The binder covers a largely hydrophobic surface, edged by acidic and polar side chains, formed by two helices and the intervening loop of a fungal mitochondrial import inner membrane translocase subunit. All structures and binding outcomes here come from computed models of the complex, not from measurement.

Target sequence: MSTPNNASATMDPETQKEMAQFLEVEQSRAQLQQAVHRFTDMCWDKCVNNASTPLDHGEESCFVNCVGRFLDTSVFLVKNLDSAQNL

Starting binder, a 90-residue minibinder: NKKKKKKLKKLAEVIFDTILARALIREAKKLGLEEEAEELIEEAREEFEEKAEEIIEEAEGLSVEEVGKKLMTQALEEIDNVLIELLKNN

Predicted starting complex, target first:
Amino acid sequence: MSTPNNASATMDPETQKEMAQFLEVEQSRAQLQQAVHRFTDMCWDKCVNNASTPLDHGEESCFVNCVGRFLDTSVFLVKNLDSAQNL
Amino acid sequence: NKKKKKKLKKLAEVIFDTILARALIREAKKLGLEEEAEELIEEAREEFEEKAEEIIEEAEGLSVEEVGKKLMTQALEEIDNVLIELLKNN
Repeated sequence: MSTPNNASATMDPETQKEMAQFLEVEQSRAQLQQAVHRFTDMCWDKCVNNASTPLDHGEESCFVNCVGRFLDTSVFLVKNLDSAQNL
Repeated sequence: NKKKKKKLKKLAEVIFDTILARALIREAKKLGLEEEAEELIEEAREEFEEKAEEIIEEAEGLSVEEVGKKLMTQALEEIDNVLIELLKNN
């Protein structure tokens, strides 16, 4: 048995709609920022073996390839969001 | 000190120019949008350089790894924003 939430009843429907739209935008931005952070950590941990050593040519190439995978993901997400809207 | 900050600024340039901009240009070539991407990269480079200076100035007490990750994260955010803008406008 779920407890009714009367907090939503204190707001008019138009304000609730605007709040929902704002939260959706903020959630999408937060997910993107988390994805950037996670990919940065993953690429760094994969490609940089010692924080005290400078990036050499091999580490740079590793980063370029790893970042390329992230950018491919971003293209996929943008294209799939556009496709979903066309349904 | 000034020597450490100069070395960190060089690291930021390598991150942006050698790693992130190259990765974006490779992606833009796949999309047929290389020239459009190069224009947006120049704008993003200026924005990144300003933010990188802030990260380096606020980095007292942080390890090289911590600063490097912050710089990489910031650069990737700038480059991903360029990619999204590129796709929206083309």

The binder meets the target through its helices 1 and 3. Each round mutates the running best, initially the starting design, and is compared with it.

## Round 1: L83I/I84A

In helix 3, binder Leu83 rests against target Leu71 and Val75, while binder Ile84 only grazes target Leu32 and Val78. The L83I/I84A variant is predicted to be a far worse binder than the running best and is dropped. No reliable binding arrangement emerges. Reshaping one hydrophobic side chain while shortening its neighbor may loosen this end of the helix, but their effects cannot be separated.

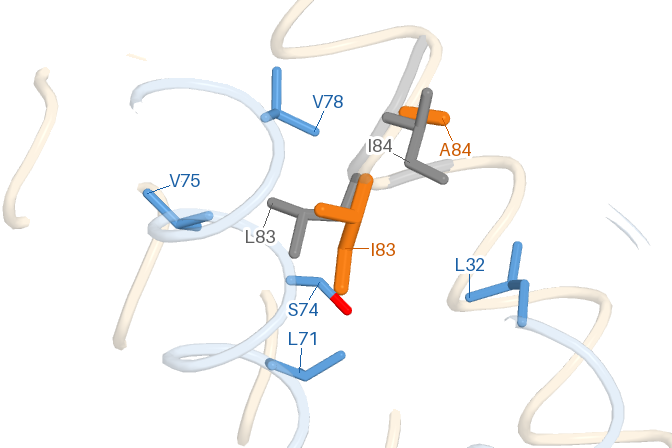
L83I/I84A overlaid on the earlier pose near target Leu32, Leu71, Val75 and Val78, with old side chains gray, new ones orange and target residues blue. Here and below, any dashes link polar atoms that lie close in one sampled model; some don't hold up in repeat predictions, and the text doesn't count them.

## Round 2: T18H

Binder Thr18, in helix 1, lies against target Glu60. For T18H, the prediction is improved binding, and the variant becomes the running best. His18 touches target Glu60 and Val64 only lightly, while binder Arg26 trades its packing on Val64 for a hydrogen bond to that residue's backbone. Histidine can donate a hydrogen bond to an acidic neighbor, but the contacts in this model do not clearly explain the gain.

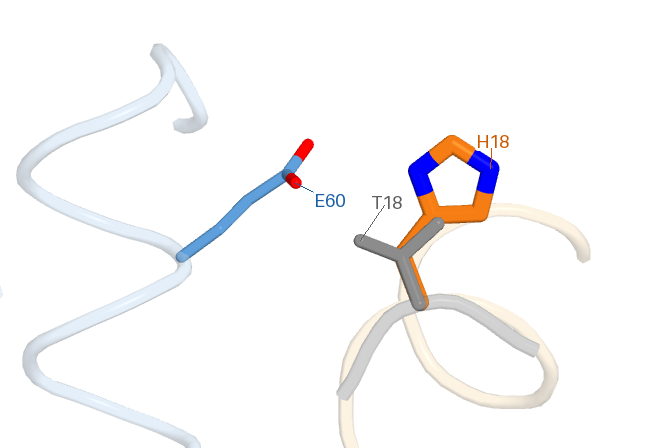
T18H beside target Glu60.

## Round 3: L87W

Near the end of helix 3, binder Leu87 covers target Val75 and Val78. After L87W, the modeled interface is plausibly much less stable, so leucine stays. The variant has no well-defined placement on the target. A large, rigid indole probably cannot fit the two valines as leucine does.

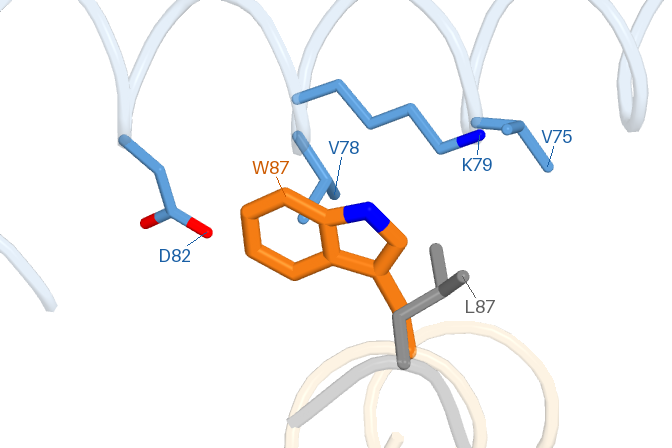
L87W overlaid on the earlier pose near target Val75, Val78 and Lys79.

## Round 4: L83Y

Binder Leu83, which contacts target Leu71 and Val75, is now mutated alone. If L83Y is made, the binder is expected to bind far worse, and the mutation is discarded. The model cannot dock the variant with confidence. Tyrosine may be too long for the space, and it brings a hydroxyl to a nonpolar patch.

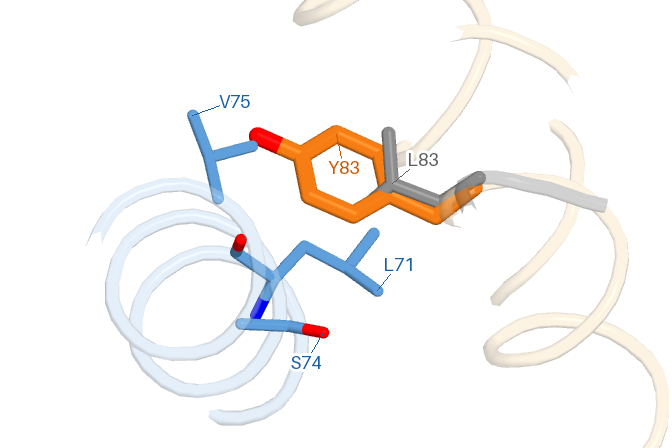
L83Y overlaid on the earlier pose near target Leu71, Ser74 and Val75.

## Round 5: K7R/K69R/L83I

Binder Lys7, in helix 1, brushes target Thr53. In helix 3, binder Lys69 lies on target Trp44 and forms a salt bridge with Asp45, and binder Leu83 meets target Leu71 and Val75. The K7R/K69R/L83I variant is predicted to bind about as well as the running best, which stays in place.

Arg7 hydrogen-bonds to the backbone of target Ser52. Arg69 keeps the lysine's partners and adds a salt bridge to target Asp41, while Ile83 retains only Val75. Elsewhere, binder Leu76 reaches target Thr40 and binder Leu87 reaches target Lys79, but the Arg26 backbone bond disappears. Gains and losses may cancel. Since Ile83 is tolerated here, suspicion for round 1 shifts toward I84A or that particular pairing.

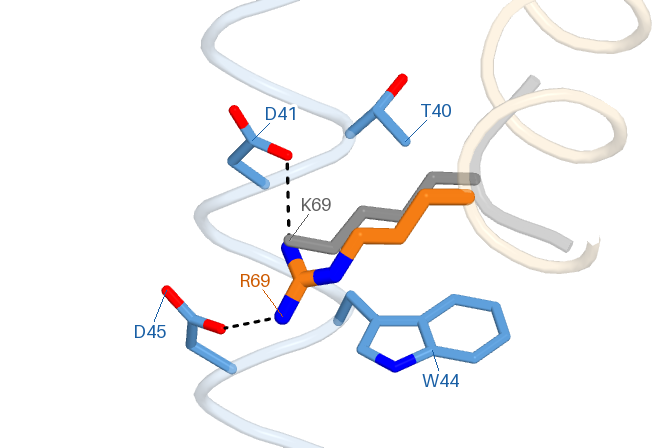
K69R beside target Thr40, Asp41, Trp44 and Asp45.

## Round 6: L24N/R26W/E65R

In helix 1, binder Leu24 skims target Leu71, and binder Arg26 hydrogen-bonds to target Asn65 and the Val64 backbone. Binder Glu65, in helix 3, contacts target Trp44 and Ala51, close to the similarly charged Asp45. The prediction for L24N/R26W/E65R is sharply weakened binding, and none is kept. The complex is too uncertain to show new contacts. Losing the Arg26 hydrogen bonds could outweigh any relief of charge repulsion, though no single mutation can be blamed.

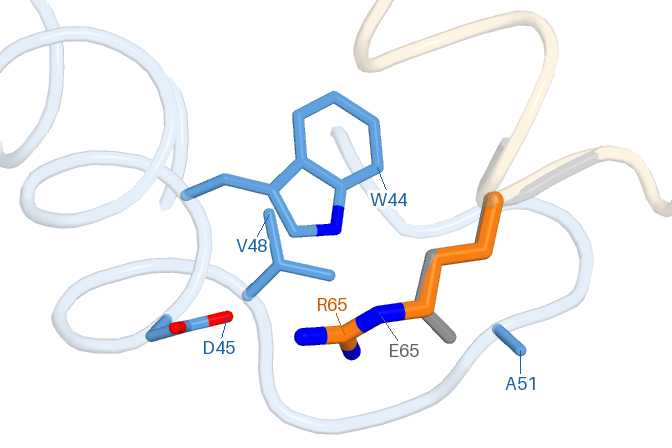
E65R overlaid on the earlier pose near target Trp44, Asp45 and Ala51.

## Round 7: K7Y/L24F/L76E

Binder Lys7 and Leu24 lightly touch target Thr53 and Leu71, respectively, whereas binder Leu76, midway along helix 3, sits against target Val36 and Phe70. With K7Y/L24F/L76E, the computed interface is plausibly far less stable, and the set is dropped. No dependable pose results. Burying a carboxylate among nonpolar residues makes L76E the likeliest cause, but the new aromatic rings may contribute.

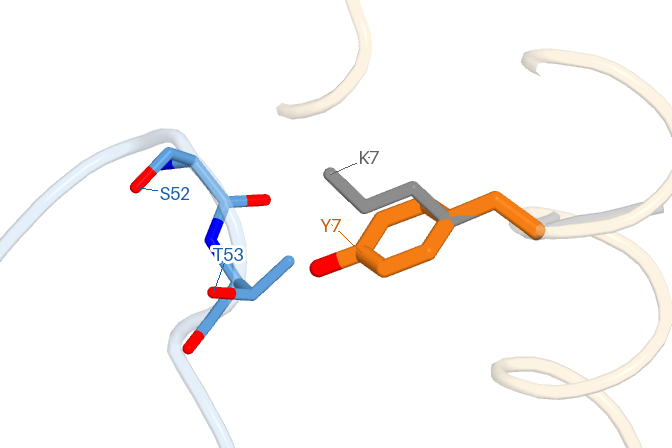
K7Y overlaid on the earlier pose near target Ser52 and Thr53.

## Round 8: R26H/L76E/D80P

Binder Arg26 bonds to target Val64 and Asn65, and binder Leu76 contacts target Val36 and Phe70. A helical turn further on, binder Asp80 touches target Phe70 and hydrogen-bonds to Ser74. If R26H/L76E/D80P is made, binding is expected to be much worse, so the running best stands. The binder's placement becomes uncertain. Each change is suspect: histidine has less reach than arginine, glutamate puts charge in a hydrophobic site, and proline disrupts helices.

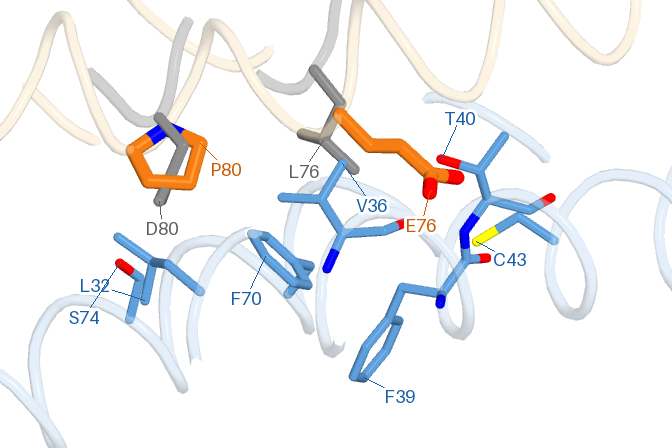
L76E/D80P overlaid on the earlier pose near target Val36, Phe70 and Ser74.

## Round 9: T73N

In helix 3, binder Thr73 fits against target Val36 and His37 and hydrogen-bonds to Thr40. The T73N variant is predicted to be a much worse binder and is not retained. It yields no trustworthy complex. Asparagine can also form hydrogen bonds, but it lacks threonine's methyl group and branched shape, which probably suit this partly nonpolar site.

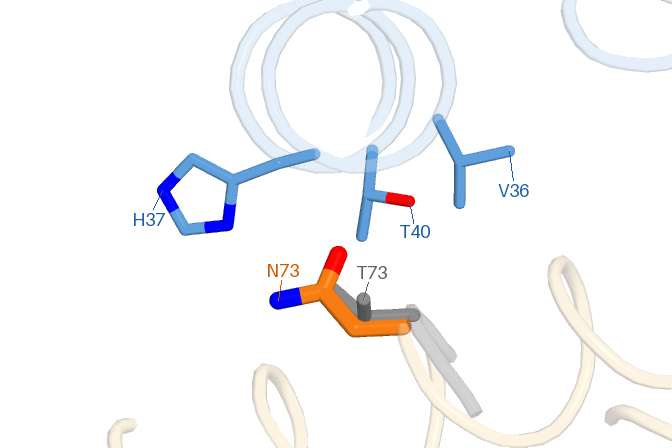
T73N overlaid on the earlier pose near target Val36, His37 and Thr40.

## Round 10: E65L

Binder Glu65 lies against target Trp44 and Ala51, with the acidic Asp45 nearby. For E65L, the prediction is greatly weakened binding, and glutamate stays. The model settles on no clear pose. The earlier contacts do not explain this, since leucine removes a possible repulsion and could in principle pack on tryptophan.

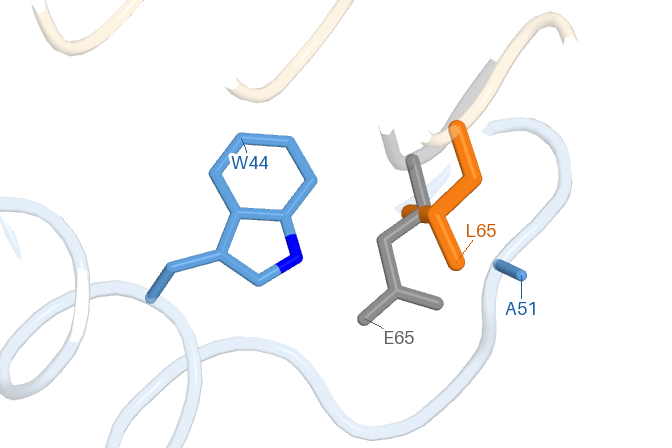
E65L overlaid on the earlier pose near target Trp44 and Ala51.

## Round 11: R22M/K69N/L76M

Binder Arg22, in helix 1, leans on target Val64. Binder Lys69 engages target Trp44 and Asp45, and binder Leu76 meets target Val36 and Phe70. After R22M/K69N/L76M, the predicted interface is plausibly much less stable, and all are discarded. No convincing arrangement is found. Short, neutral asparagine cannot preserve the salt bridge, which may matter, although the methionines could also disturb the fit.

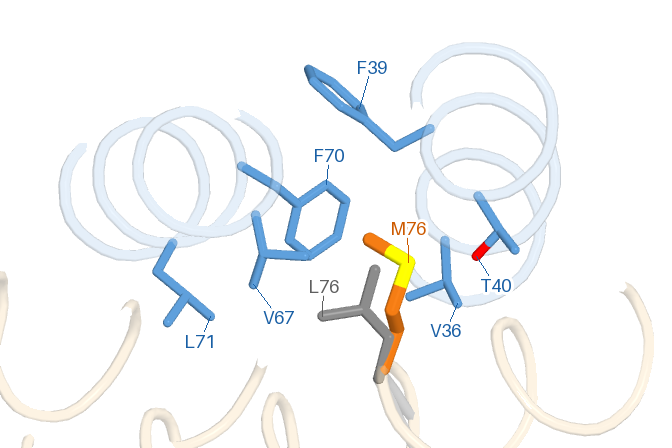
L76M overlaid on the earlier pose near target Val36, Phe39 and Phe70.

## Round 12: L20E

Binder Leu20, in helix 1, contacts target Val67. If L20E is made, the binder is expected to bind far worse, so the mutation is dropped. Its position on the target is unresolved. Glutamate would likely give up water here without gaining a polar partner from the valine.

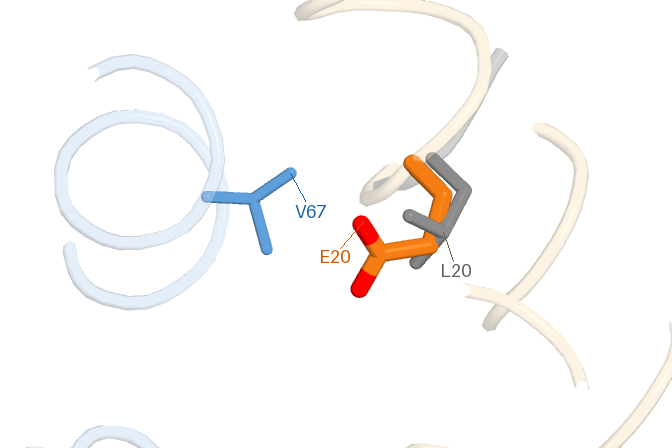
L20E overlaid on the earlier pose near target Val67.

## Round 13: R22K/K69Y/L83E

Binder Arg22 touches target Val64, binder Lys69 spans target Trp44 and Asp45, and binder Leu83 covers target Leu71 and Val75. The R22K/K69Y/L83E variant is predicted to be a far poorer binder and is set aside. It cannot be placed reliably. R22K is conservative, so the lost salt bridge at position 69 and the new charge at position 83 are the more probable causes.

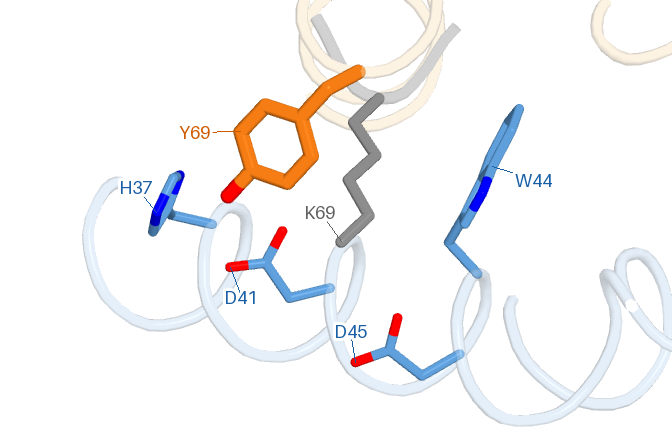
K69Y overlaid on the earlier pose near target Asp41, Trp44 and Asp45.

## Round 14: V14T/I19Q

In helix 1, binder Val14 touches target Glu60, and binder Ile19 nestles among target Glu60, Phe63 and Val64. The prediction for V14T/I19Q is strongly weakened binding, and the pair is not kept. There is no credible pose to inspect. Both mutations add polarity, which is probably more costly at position 19, beside the hydrophobic Phe63 and Val64.

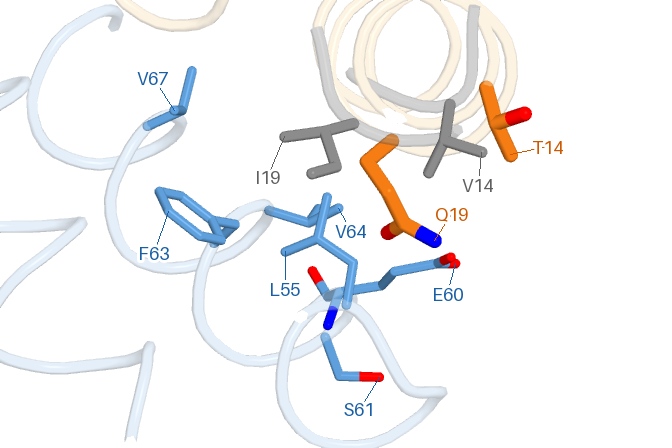
V14T/I19Q overlaid on the earlier pose near target Glu60, Phe63 and Val64.

## Round 15: E65Q

Binder Glu65 again starts against target Trp44 and Ala51, near Asp45. After E65Q, the modeled interface is plausibly about as stable as before, and the running best is retained. Gln65 keeps Trp44 and sheds the charge repulsion, but loses Ala51. The hydrogen bonds from binder Arg26 to the target Val64 backbone and from binder Thr73 to target Thr40 also vanish. Together with E65L, this suggests that glutamate's shape or polarity matters more than its charge.

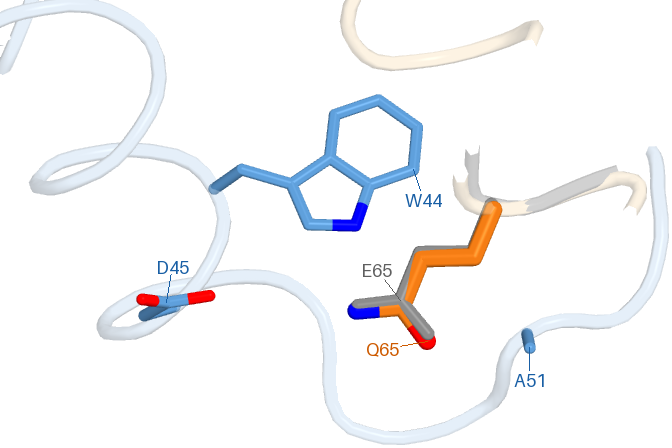
E65Q beside target Trp44, Asp45 and Ala51.

## Round 16: I19N/L87V

Binder Ile19 contacts target Glu60, Phe63 and Val64, and binder Leu87 contacts target Val75 and Val78. If I19N/L87V is made, binding is expected to be much worse, and neither is carried forward. No firm docking emerges. Asparagine is polar and valine has less reach than leucine, so hydrophobic packing may suffer at either site or both.

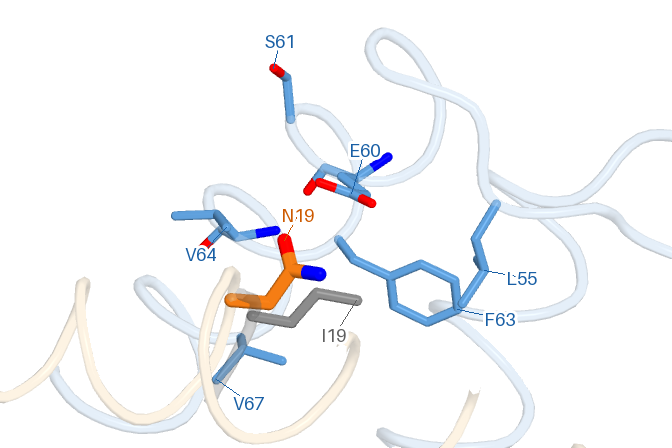
I19N overlaid on the earlier pose near target Glu60, Phe63 and Val64.

## Round 17: N1S/V14T

Binder Asn1, at the chain's flexible start, has no persistent target contact, while binder Val14 touches target Glu60. The N1S/V14T variant is predicted to be a better binder and becomes the running best. Ser1 remains free, Thr14 still lies against Glu60, and binder Arg26 loses its backbone bond to target Val64. These contacts do not explain the gain, though a hydroxyl may suit the acidic neighbor. Tolerance of Thr14 points to I19Q as the likelier problem in round 14.

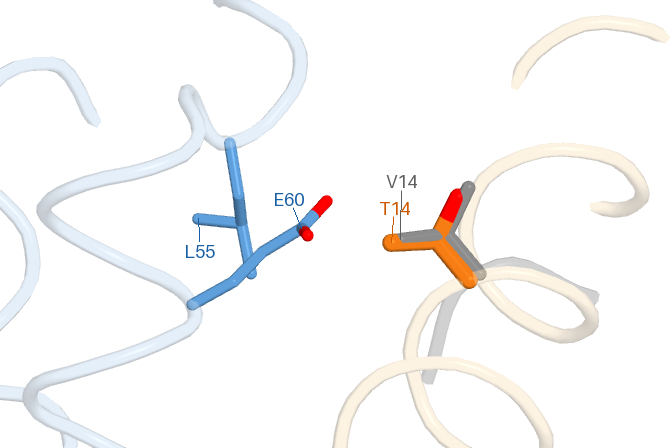
V14T beside target Leu55 and Glu60.

## Round 18: L20M/M72F/D80Y

Binder Leu20 contacts target Val67. In helix 3, binder Met72 lies among target Thr40, Trp44 and Phe63, and binder Asp80 touches target Phe70 and hydrogen-bonds to Ser74. For L20M/M72F/D80Y, the prediction is improved binding, and the variant becomes the running best.

Met20 stays on target Val67, which Phe72 now also reaches while keeping the methionine's partners. Tyr80 gives up the hydrogen bond but packs against target Leu32, Phe70 and Ser74. Binder Leu24 settles onto target Leu71, and binder Lys69 gains contact with target Thr40 and a salt bridge to Asp41. Fuller coverage of the hydrophobic surface probably helps, although no mutation is tested alone.

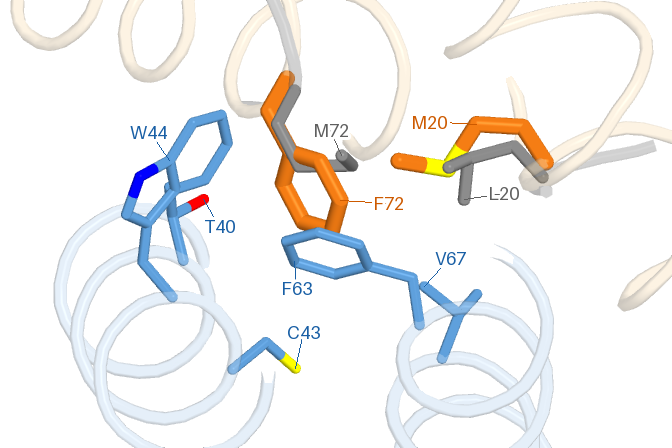
L20M/M72F beside target Thr40, Trp44, Phe63 and Val67.

## The final design and the target's preferences

The best design overall carries N1S/V14T/T18H/L20M/M72F/D80Y. It is predicted to bind far better than the starting design, with a confidently modeled interface in which binder His18 hydrogen-bonds to target Glu60.

Final binder: SKKKKKKLKKLAETIFDHIMARALIREAKKLGLEEEAEELIEEAREEFEEKAEEIIEEAEGLSVEEVGKKLFTQALEEIYNVLIELLKNN

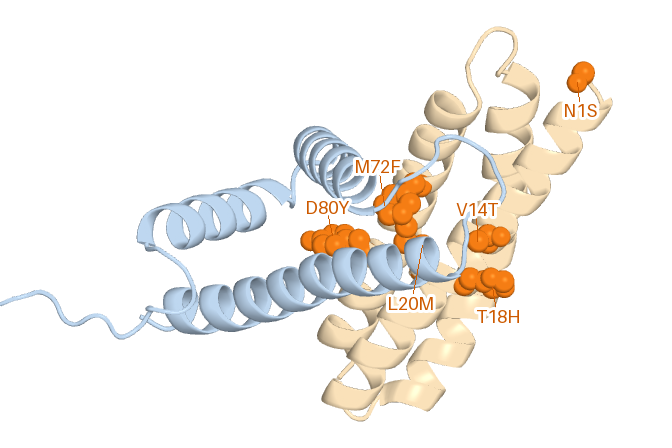
The final complex, with the target pale blue, the binder pale orange and side chains that differ from the start as orange spheres.

The predictions favor well-fitted hydrophobic side chains across the center of the site. In helix 1, binder Ile19 and Met20 cover target Phe63, Val64 and Val67. In helix 3, binder Leu76, Leu83 and Leu87 follow target Val36, Phe70, Leu71, Val75 and Val78. Aromatic rings appear welcome at binder positions 72 and 80, near target Trp44 and Phe70, on the evidence of one combined variant.

Around that center, the models favor binder threonine at 14 and histidine at 18 beside target Glu60, and threonine at 73 against target Thr40. They also support a long positive side chain at binder position 69 facing target Asp41 and Asp45, and glutamate or glutamine at 65. Binder Arg26 and Lys30 provide polar links to target Asn65 and Asp72.

The predictions argue against L20E, L83Y, L87W, T73N and E65L, each tested alone. Less directly, they discourage polar residues at binder position 19, acidic ones at 76 or 83, and proline within helix 3.